Q: What are the two sequences?

A: The target is a DUF1893 domain-containing protein from Oscillospiraceae, or possibly one domain of it: MTDAQLHELLKDNGYTLAVLKGDQVVFHSQERGLKPLYQLYRQQPELLRDSVIADKVTGKAAAVLAVLGGAKEVYSDLISEHAFQVLESGGVKTRYGGKAPYIINRTKTGMCPMETLVMDAASPEEGAARLIEFFEGLKEKQNGTEKNERH

The starting design is a 93-residue minibinder: SEEPRRILRRSYRALESPRLTPEERRLFRFLIALFHVANYGDYGYDGYYDDEDDEDDEYGEAANEDTEEFMRSFGMTYSELRRILLRYIRLFL

A model of the two together, with the target as the first chain:
């Protein structure tokens, strides 16, 4: 699919995220933010392998998950420079409608929280570890482990 | 209601300080992200899609009771998190 076709796929369906294999959508979300891609990476990572990811806004955190998931291509309506660098270094073909130095949060206080969280990660693996620590702490990071020992 | 934005703005400015060690900067980034989510319930929105005019959108309708539950999953209170961020701001801004 061309850049224009991937853009229209997102727009016409109200998707913020679509994952494709062989021009077939195998996963989609209308939910804003990183959570759907993170859950896909953790729960069904095989869907990312050799995939084309169409993402409305791609920050560094999403780029980290795309590289580690083995995506072959990412199309973004808007990509951050940091995300672009991660994708290129990870050998993921990168196409976009626009590129920005960083993605500003809606509070106008700085970067979005996920971009902030992983900005100084030295590798995709380190970035993913921070995402796992953050998202798993929101559910049950301890999974029955005694919380009194948490630091 | 404006305090969380003020704290975040000052935190991002303090985050630019060259006096932060790599380890302090990493922790500071984590705490900033945690504070943002605790106040606005925004688990990773990437900012503006097309910044037309959505200045006063309030995502965090669940910022009250859900904030305390969210903070408990990390083993600290909101007041503790707030106090730590203010300390970083004082030290590095």
């Amino acid at each position: 699919m061309t850049d224009a076709q991937l853009h229209e796929l997102l727009k016409d369906n109200g998707y913020t995220l679509a994952v494709l294999k062989g021009d077939q959508v195998v996963f989609h979300s209308q939910e804003r933010g990183l959570k759907p891609l993170y859950q896909l990476y953790r729960q069904q990572p095989e869907l990312l392998r050799d995939s084309v990811i169409a993402d409305k806004v791609t920050g560094k955190a999403a780029a980290v998950l795309a590289v580690l998931g083995g995506a072959k291509e990412v199309y973004s309506d808007l990509i951050s420079e940091h995300a672009f660098q991660v994708l290129e270094s990870g050998g993921v073909k990168t196409r976009y409608g626009g590129k920005a130095p960083y993605i500003i949060n809606r509070t106008k206080t700085g970067m979005c929280p996920m971009e902030t969280l992983v900005m100084d990660a030295a590798s995709p693996e380190e970035g993913a570890a921070r995402l796992i620590e953050f998202f798993e702490g929101l559910k049950e990071k301890q999974n029955g482990t005694e919380k009194n020992e948490r630091h | 209601s404006e305090e969380p934005r003020r704290i975040l703005r000052r935190s991002y400015r303090a985050l630019e300080s060259p006096r932060l060690t790599p380890e302090e900067r990493r922790l500071f980034r984590f705490l900033i992200a945690l504070f943002h989510v605790a106040n606005y319930g925004d688990y990773g929105y990437d900012g503006y899609y097309d910044d037309e005019d959505d200045e006063d959108d309030e995502y965090g309708e669940a910022a009250n009771e859900d904030t305390e539950e969210f903070m408990r999953s990390f083993g600290m209170t909101y007041s503790e998190l707030r106090r730590i961020l203010l300390r970083y701001i004082r030290l590095f801004l």

Q: Where does the binder sit?

A: Its first helix lies against a target loop around T107 and T109. Its second crosses a helical surface bearing the target's P113, T116, L117 and F134, while its third helix and a long loop make further contacts. Every structure and binding verdict here is computed, with no experimental measurement behind it.

Q: Binder I32, in helix 2, rests against the target's T116. What does I32E do?

A: The candidate ranks worse than the starting design, which remains the incumbent. Glutamate only grazes T116, and binder Y12 loses its hydrogen bonds and its contact with target T109, though binder Y45 reaches target I103. A charged group probably covers threonine's methyl less well than isoleucine does.

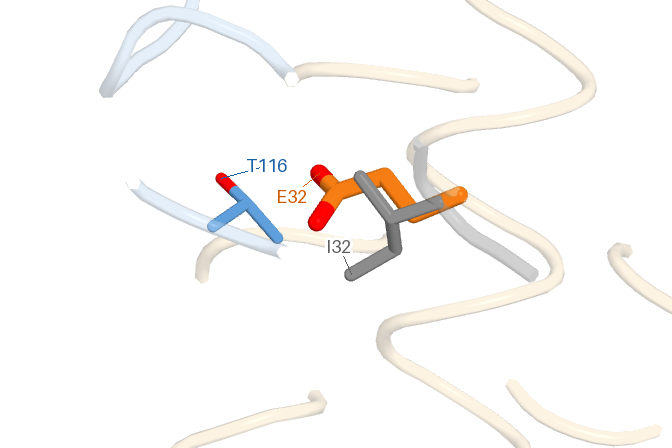
I32E beside target T116, with the old side chain gray, the new one orange and target residues blue. Each close-up shows one of several predicted models, with close polar atoms joined by dashes; the description keeps to bonds found in a majority of the models.

Q: Y12, in helix 1, touches target T109, G110 and T116, and hydrogen-bonds to T116 and the M111 backbone. How does Y12F fare?

A: It ranks better and becomes the incumbent. The hydrogen bonds go with the hydroxyl, but the ring keeps its neighbors and also lies against M111. Those bonds may not have repaid the cost of stripping water from the hydroxyl.

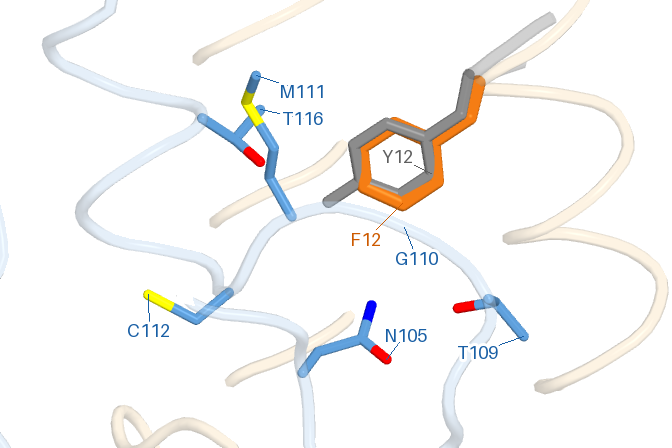
Y12F among target T109, G110, M111 and T116.

Q: Binder L34, in helix 2, leans on the target's F134. What about L34E?

A: This candidate is predicted to bind worse. Glutamate still reaches F134, so the likely problem is chemical: a carboxylate is a poorer partner than leucine for a nonpolar ring.

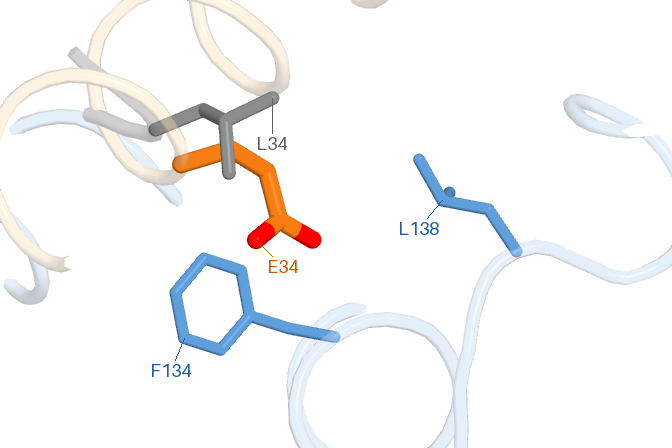
Binder mutation L34E near target F134 and L138.

Q: G41, in the loop after helix 2, just brushes target P113. What happens with G41V?

A: The design ranks lower. Valine finds no lasting partner on the target, and the binder settles differently. The loop may need a backbone shape that glycine adopts more easily.

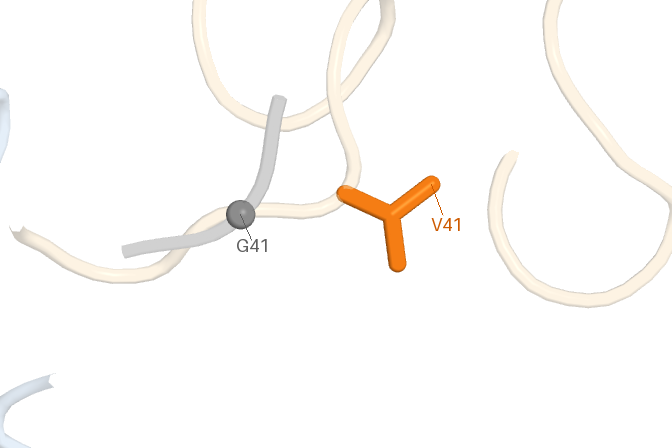
G41V, with no target residue near enough to be drawn.

Q: Y40, in helix 2, lies against target T107. How does Y40F compare?

A: It ranks worse than the incumbent. The ring still meets T107, and binder Y45 gains a contact with target V57, so the contacts don't explain the decline. Removing a tyrosine's hydroxyl is evidently no general recipe.

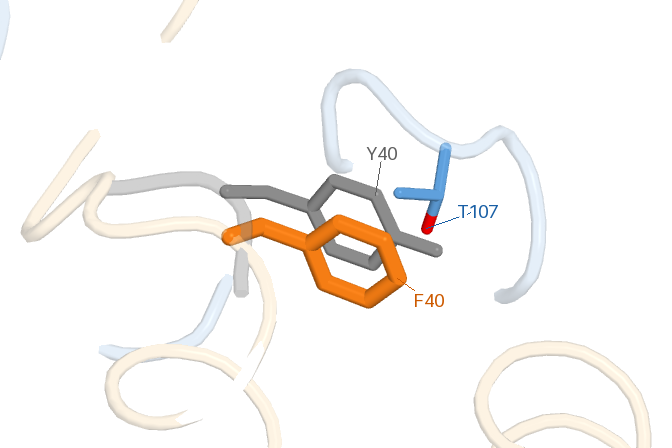
Y40F next to target T107.

Q: The incumbent's F12 sits against target T109, G110, M111 and T116. What does F12A give?

A: Predicted binding is far worse. Alanine scarcely reaches T109, the binder moves, and its V37 leaves target P113, although its S73 meets target L138. With tyrosine and phenylalanine both well ahead of alanine, the ring's bulk seems to be what seats helix 1.

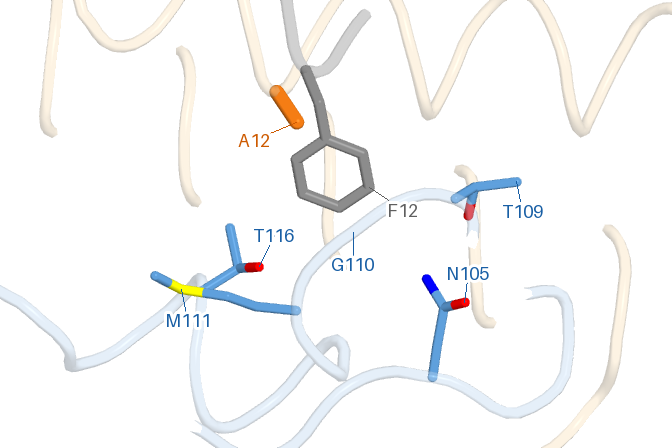
F12A with target T109, G110, M111 and T116.

Q: Loop residue D42 lightly touches the target's R32, G33, L34, K35, P113, M114 and F135. And D42V?

A: The mutation ranks lower. Valine holds no consistent contact, and the binder repositions, with its Y45 reaching target V57. Aspartate's negative charge may suit the nearby arginine and lysine even without a salt bridge.

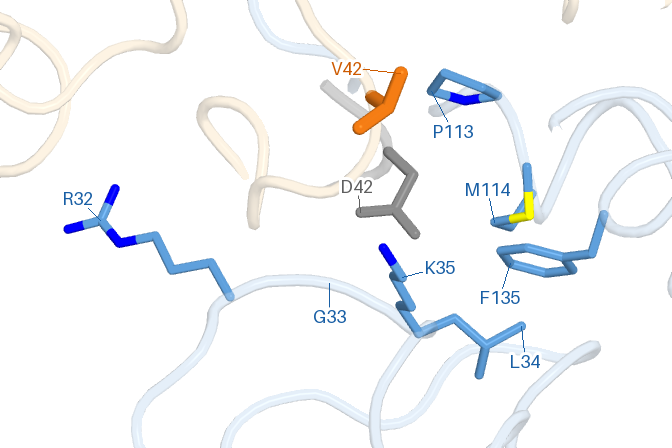
D42V near the target's R32, K35, P113 and M114.

Q: R26, in helix 2, touches target R130, placing two positive charges close together. What is the result of R26M?

A: It ranks far worse. Methionine keeps the R130 contact and removes the apparent repulsion, so the contacts leave the drop unexplained. Like charges side by side are not necessarily a flaw to repair.

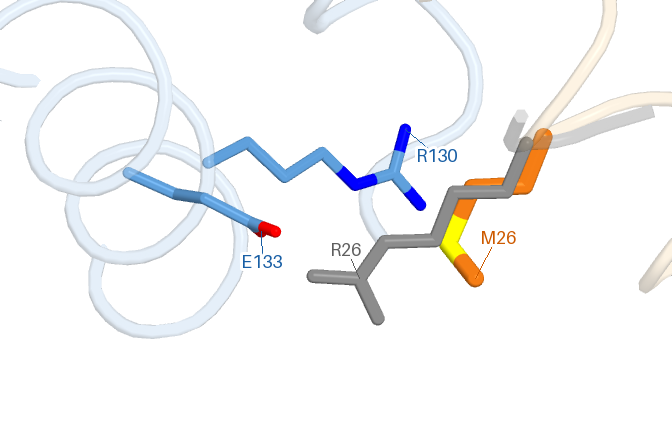
R26M beside target R130 and E133.

Q: Y48, in the long loop, skims target K56 and L78. Where does Y48R land?

A: It ranks about level with the incumbent, which stays. Arginine has no persistent target contact, and the tyrosine probably had little to lose.

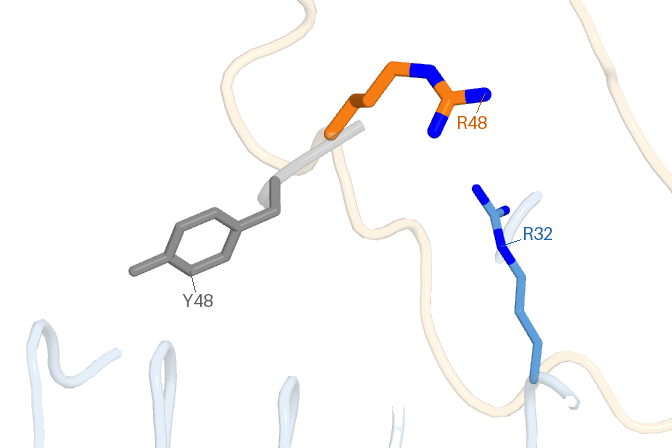
Y48R near target R32, with the old binder overlaid on the new pose.

Q: F30, in helix 2, nestles against target L117, E133 and F134. What follows from F30G?

A: The candidate is predicted to bind far worse. Glycine hardly reaches L117, and binder L34 loses target F134, while binder Y45 picks up target V57, G59 and C112. Deleting the ring likely uncovers a hydrophobic patch, and glycine may also loosen the helix.

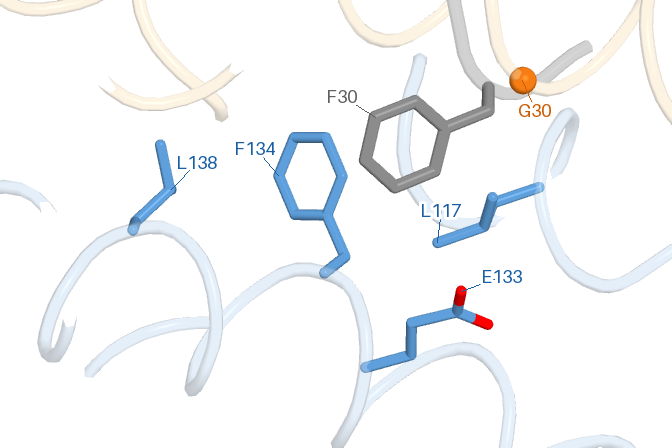
F30G facing target L117, E133, F134 and L138.

Q: Back at D42, with its light contacts around target R32, K35 and P113, what does D42S do?

A: This ranks worse than the incumbent. Serine keeps only a faint touch on P113, and binder Y45 again meets target V57. Since a polar and a nonpolar replacement both fall behind, the carboxylate itself probably matters.

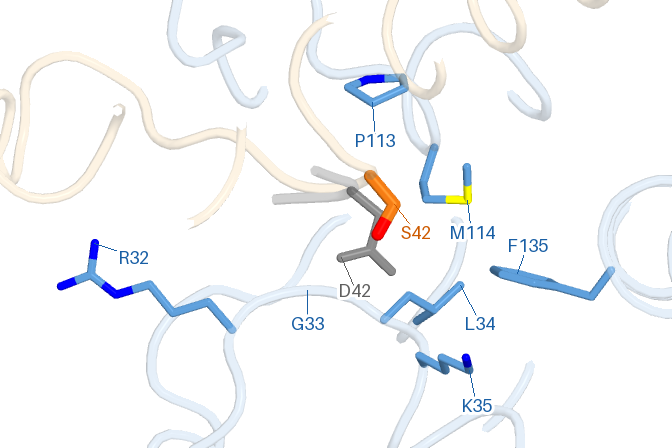
D42S near the target's R32, K35, P113 and M114.

Q: L8, in helix 1, contacts target T109. How does L8F rank?

A: About the same, so it is not kept. Phenylalanine also meets T109, but the binder adjusts its position, separating its H36 from target N105 and its V37 from target P113. The extra bulk appears to bring no net benefit.

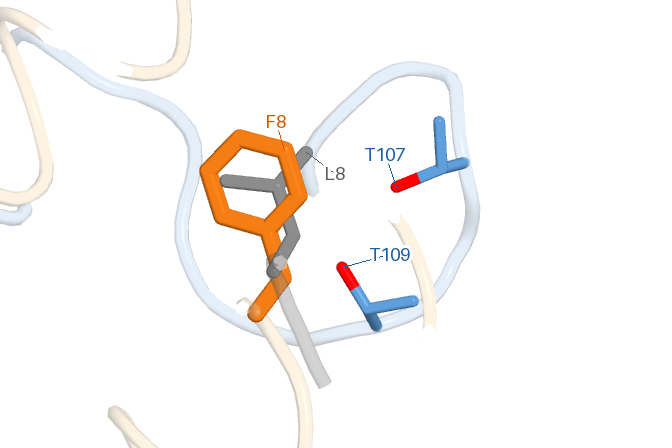
L8F alongside target T107 and T109.

Q: A33, in helix 2, sits against target P113 and F134. What comes of A33V?

A: It ranks lower. Valine adds contacts with T116 and L117, but the binder is displaced: its R26 loses target R130, its F30 loses L117 and its I32 loses T116. The larger side chain seems to prop the helix away from its other partners.

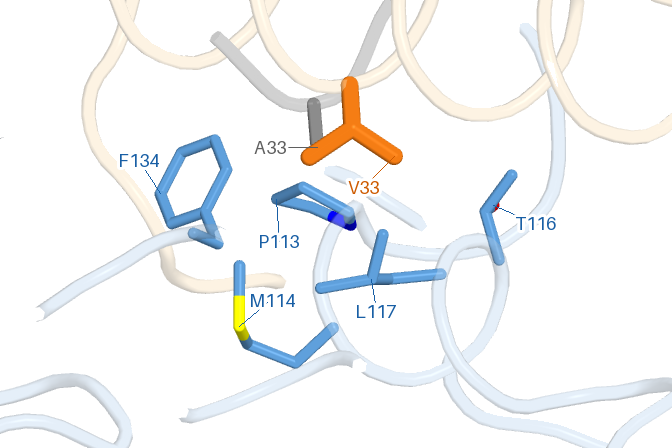
A33V amid target P113, T116, L117 and F134.

Q: And A33L, at that same spot against P113 and F134?

A: That candidate ranks far worse. The prediction gives no reliable placement for the binder, so there are no new contacts to interpret. The trend from alanine through valine to leucine suggests very little room here.

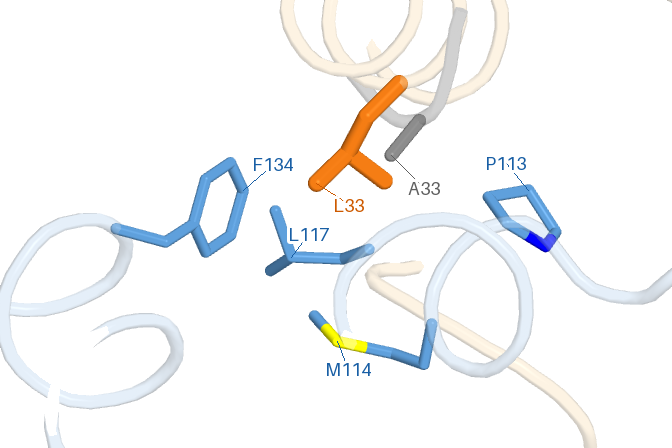
A33L with target P113, M114, L117 and F134.

Q: H36, in helix 2, rests against target N105 and P113. What does H36D change?

A: The design ranks higher and takes over as the incumbent, carrying Y12F with it. Aspartate hydrogen-bonds to N105 and stays against P113 as the binder reseats. A short acceptor plausibly suits asparagine's amide better than histidine does, though the new seating may contribute too.

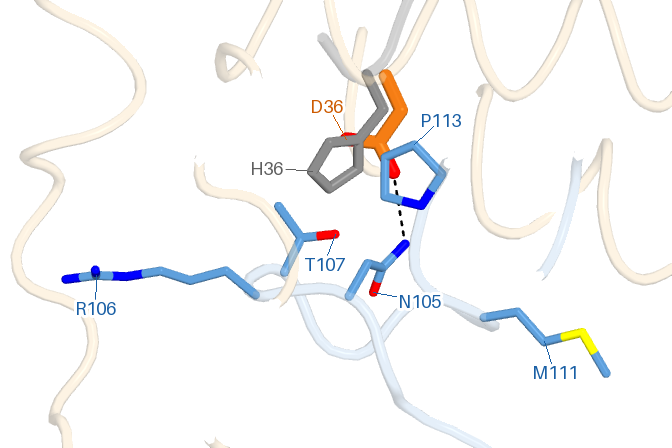
H36D near target N105, R106, T107 and P113.

Q: F74, in helix 3, covers target F134, G137 and L138. How about F74S?

A: Predicted binding is essentially unchanged, and the incumbent stands. Serine retains just a glancing contact with L138. The ring apparently adds little, perhaps because it lies at the edge of the hydrophobic patch.

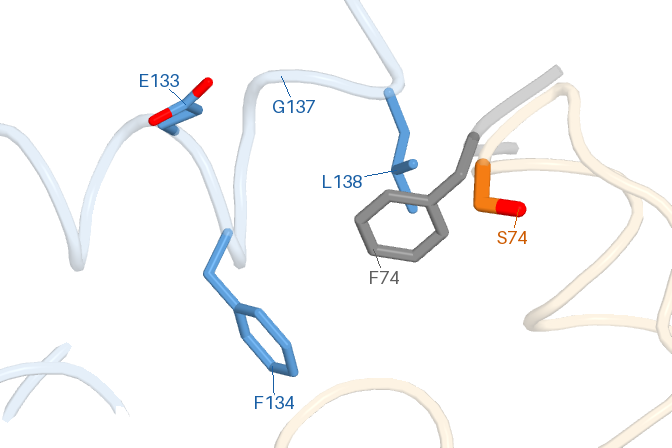
F74S opposite target F134, G137 and L138.

Q: R29, in helix 2, touches target T116, M119 and D120, with a hydrogen bond to the T116 backbone and a salt bridge to D120. What is the verdict on R29K?

A: It is predicted to bind far worse, and no trustworthy arrangement of the complex emerges. Lysine keeps the charge, so what likely matters is arginine's reach and its branched tip, which can engage D120 and the backbone at once.

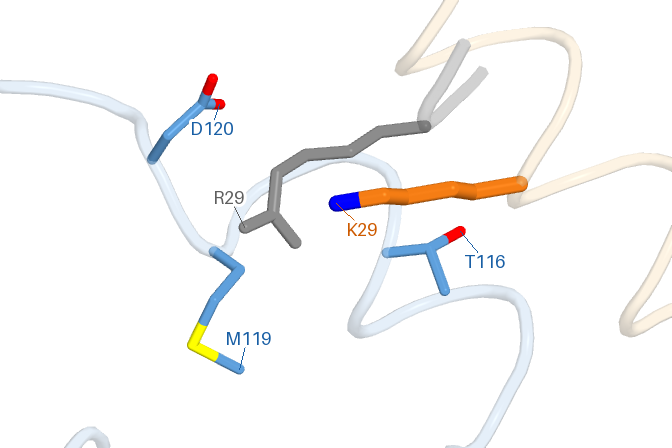
R29K by target T116, M119 and D120.

Q: G60, in helix 3, has no regular contact with the target. What does G60A do?

A: The ranking hardly moves, so the incumbent is retained. Alanine makes no lasting contact either, and any help it gives the helix does not show in the result.

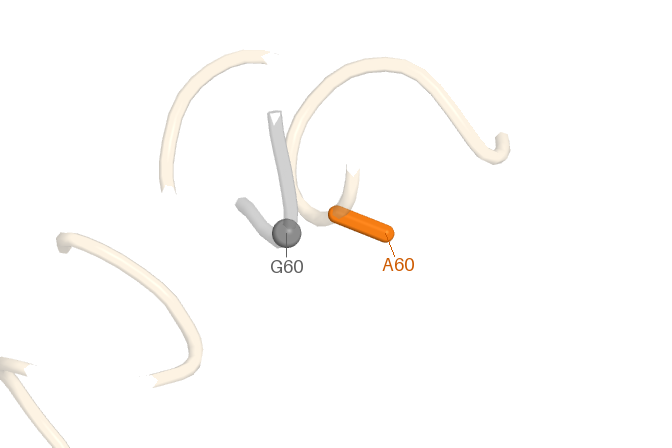
G60A, with no target residue within drawing range.

Q: Which design comes out best?

A: The one carrying Y12F and H36D, which ranks far better than the start and has a confidently predicted interface: SEEPRRILRRSFRALESPRLTPEERRLFRFLIALFDVANYGDYGYDGYYDDEDDEDDEYGEAANEDTEEFMRSFGMTYSELRRILLRYIRLFL

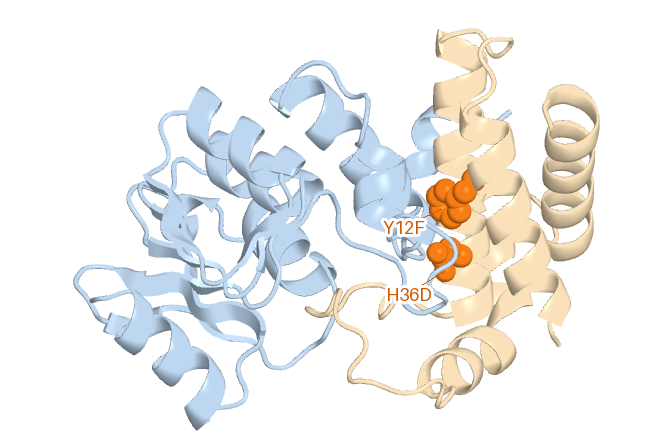
The final complex, with the target pale blue, the binder pale orange and the side chains that differ from the start as orange spheres.

Q: What does this target want from a binder?

A: The predictions favor an interface carried by helix 2 and supported by helix 1. They call for an aromatic ring at binder position 12, preferably phenylalanine, against target T109 to M111 and T116. Binder F30 and L34 supply nonpolar cover around target L117 and F134, as I32 does at T116, while position 33 does best as small as alanine.

On the polar side, they favor arginine at binder position 29 for target D120 and the T116 backbone, and aspartate at 36 for target N105. Binder R26, Y40, G41 and D42 are also worth keeping, though the reasons are less clear. Positions 8, 48, 60 and 74 each tolerate the one substitution tried.

The predictions argue against putting a negative charge at 32 or 34, removing the rings at 12 or 30, crowding 33, or treating lysine as a stand-in for arginine at 29.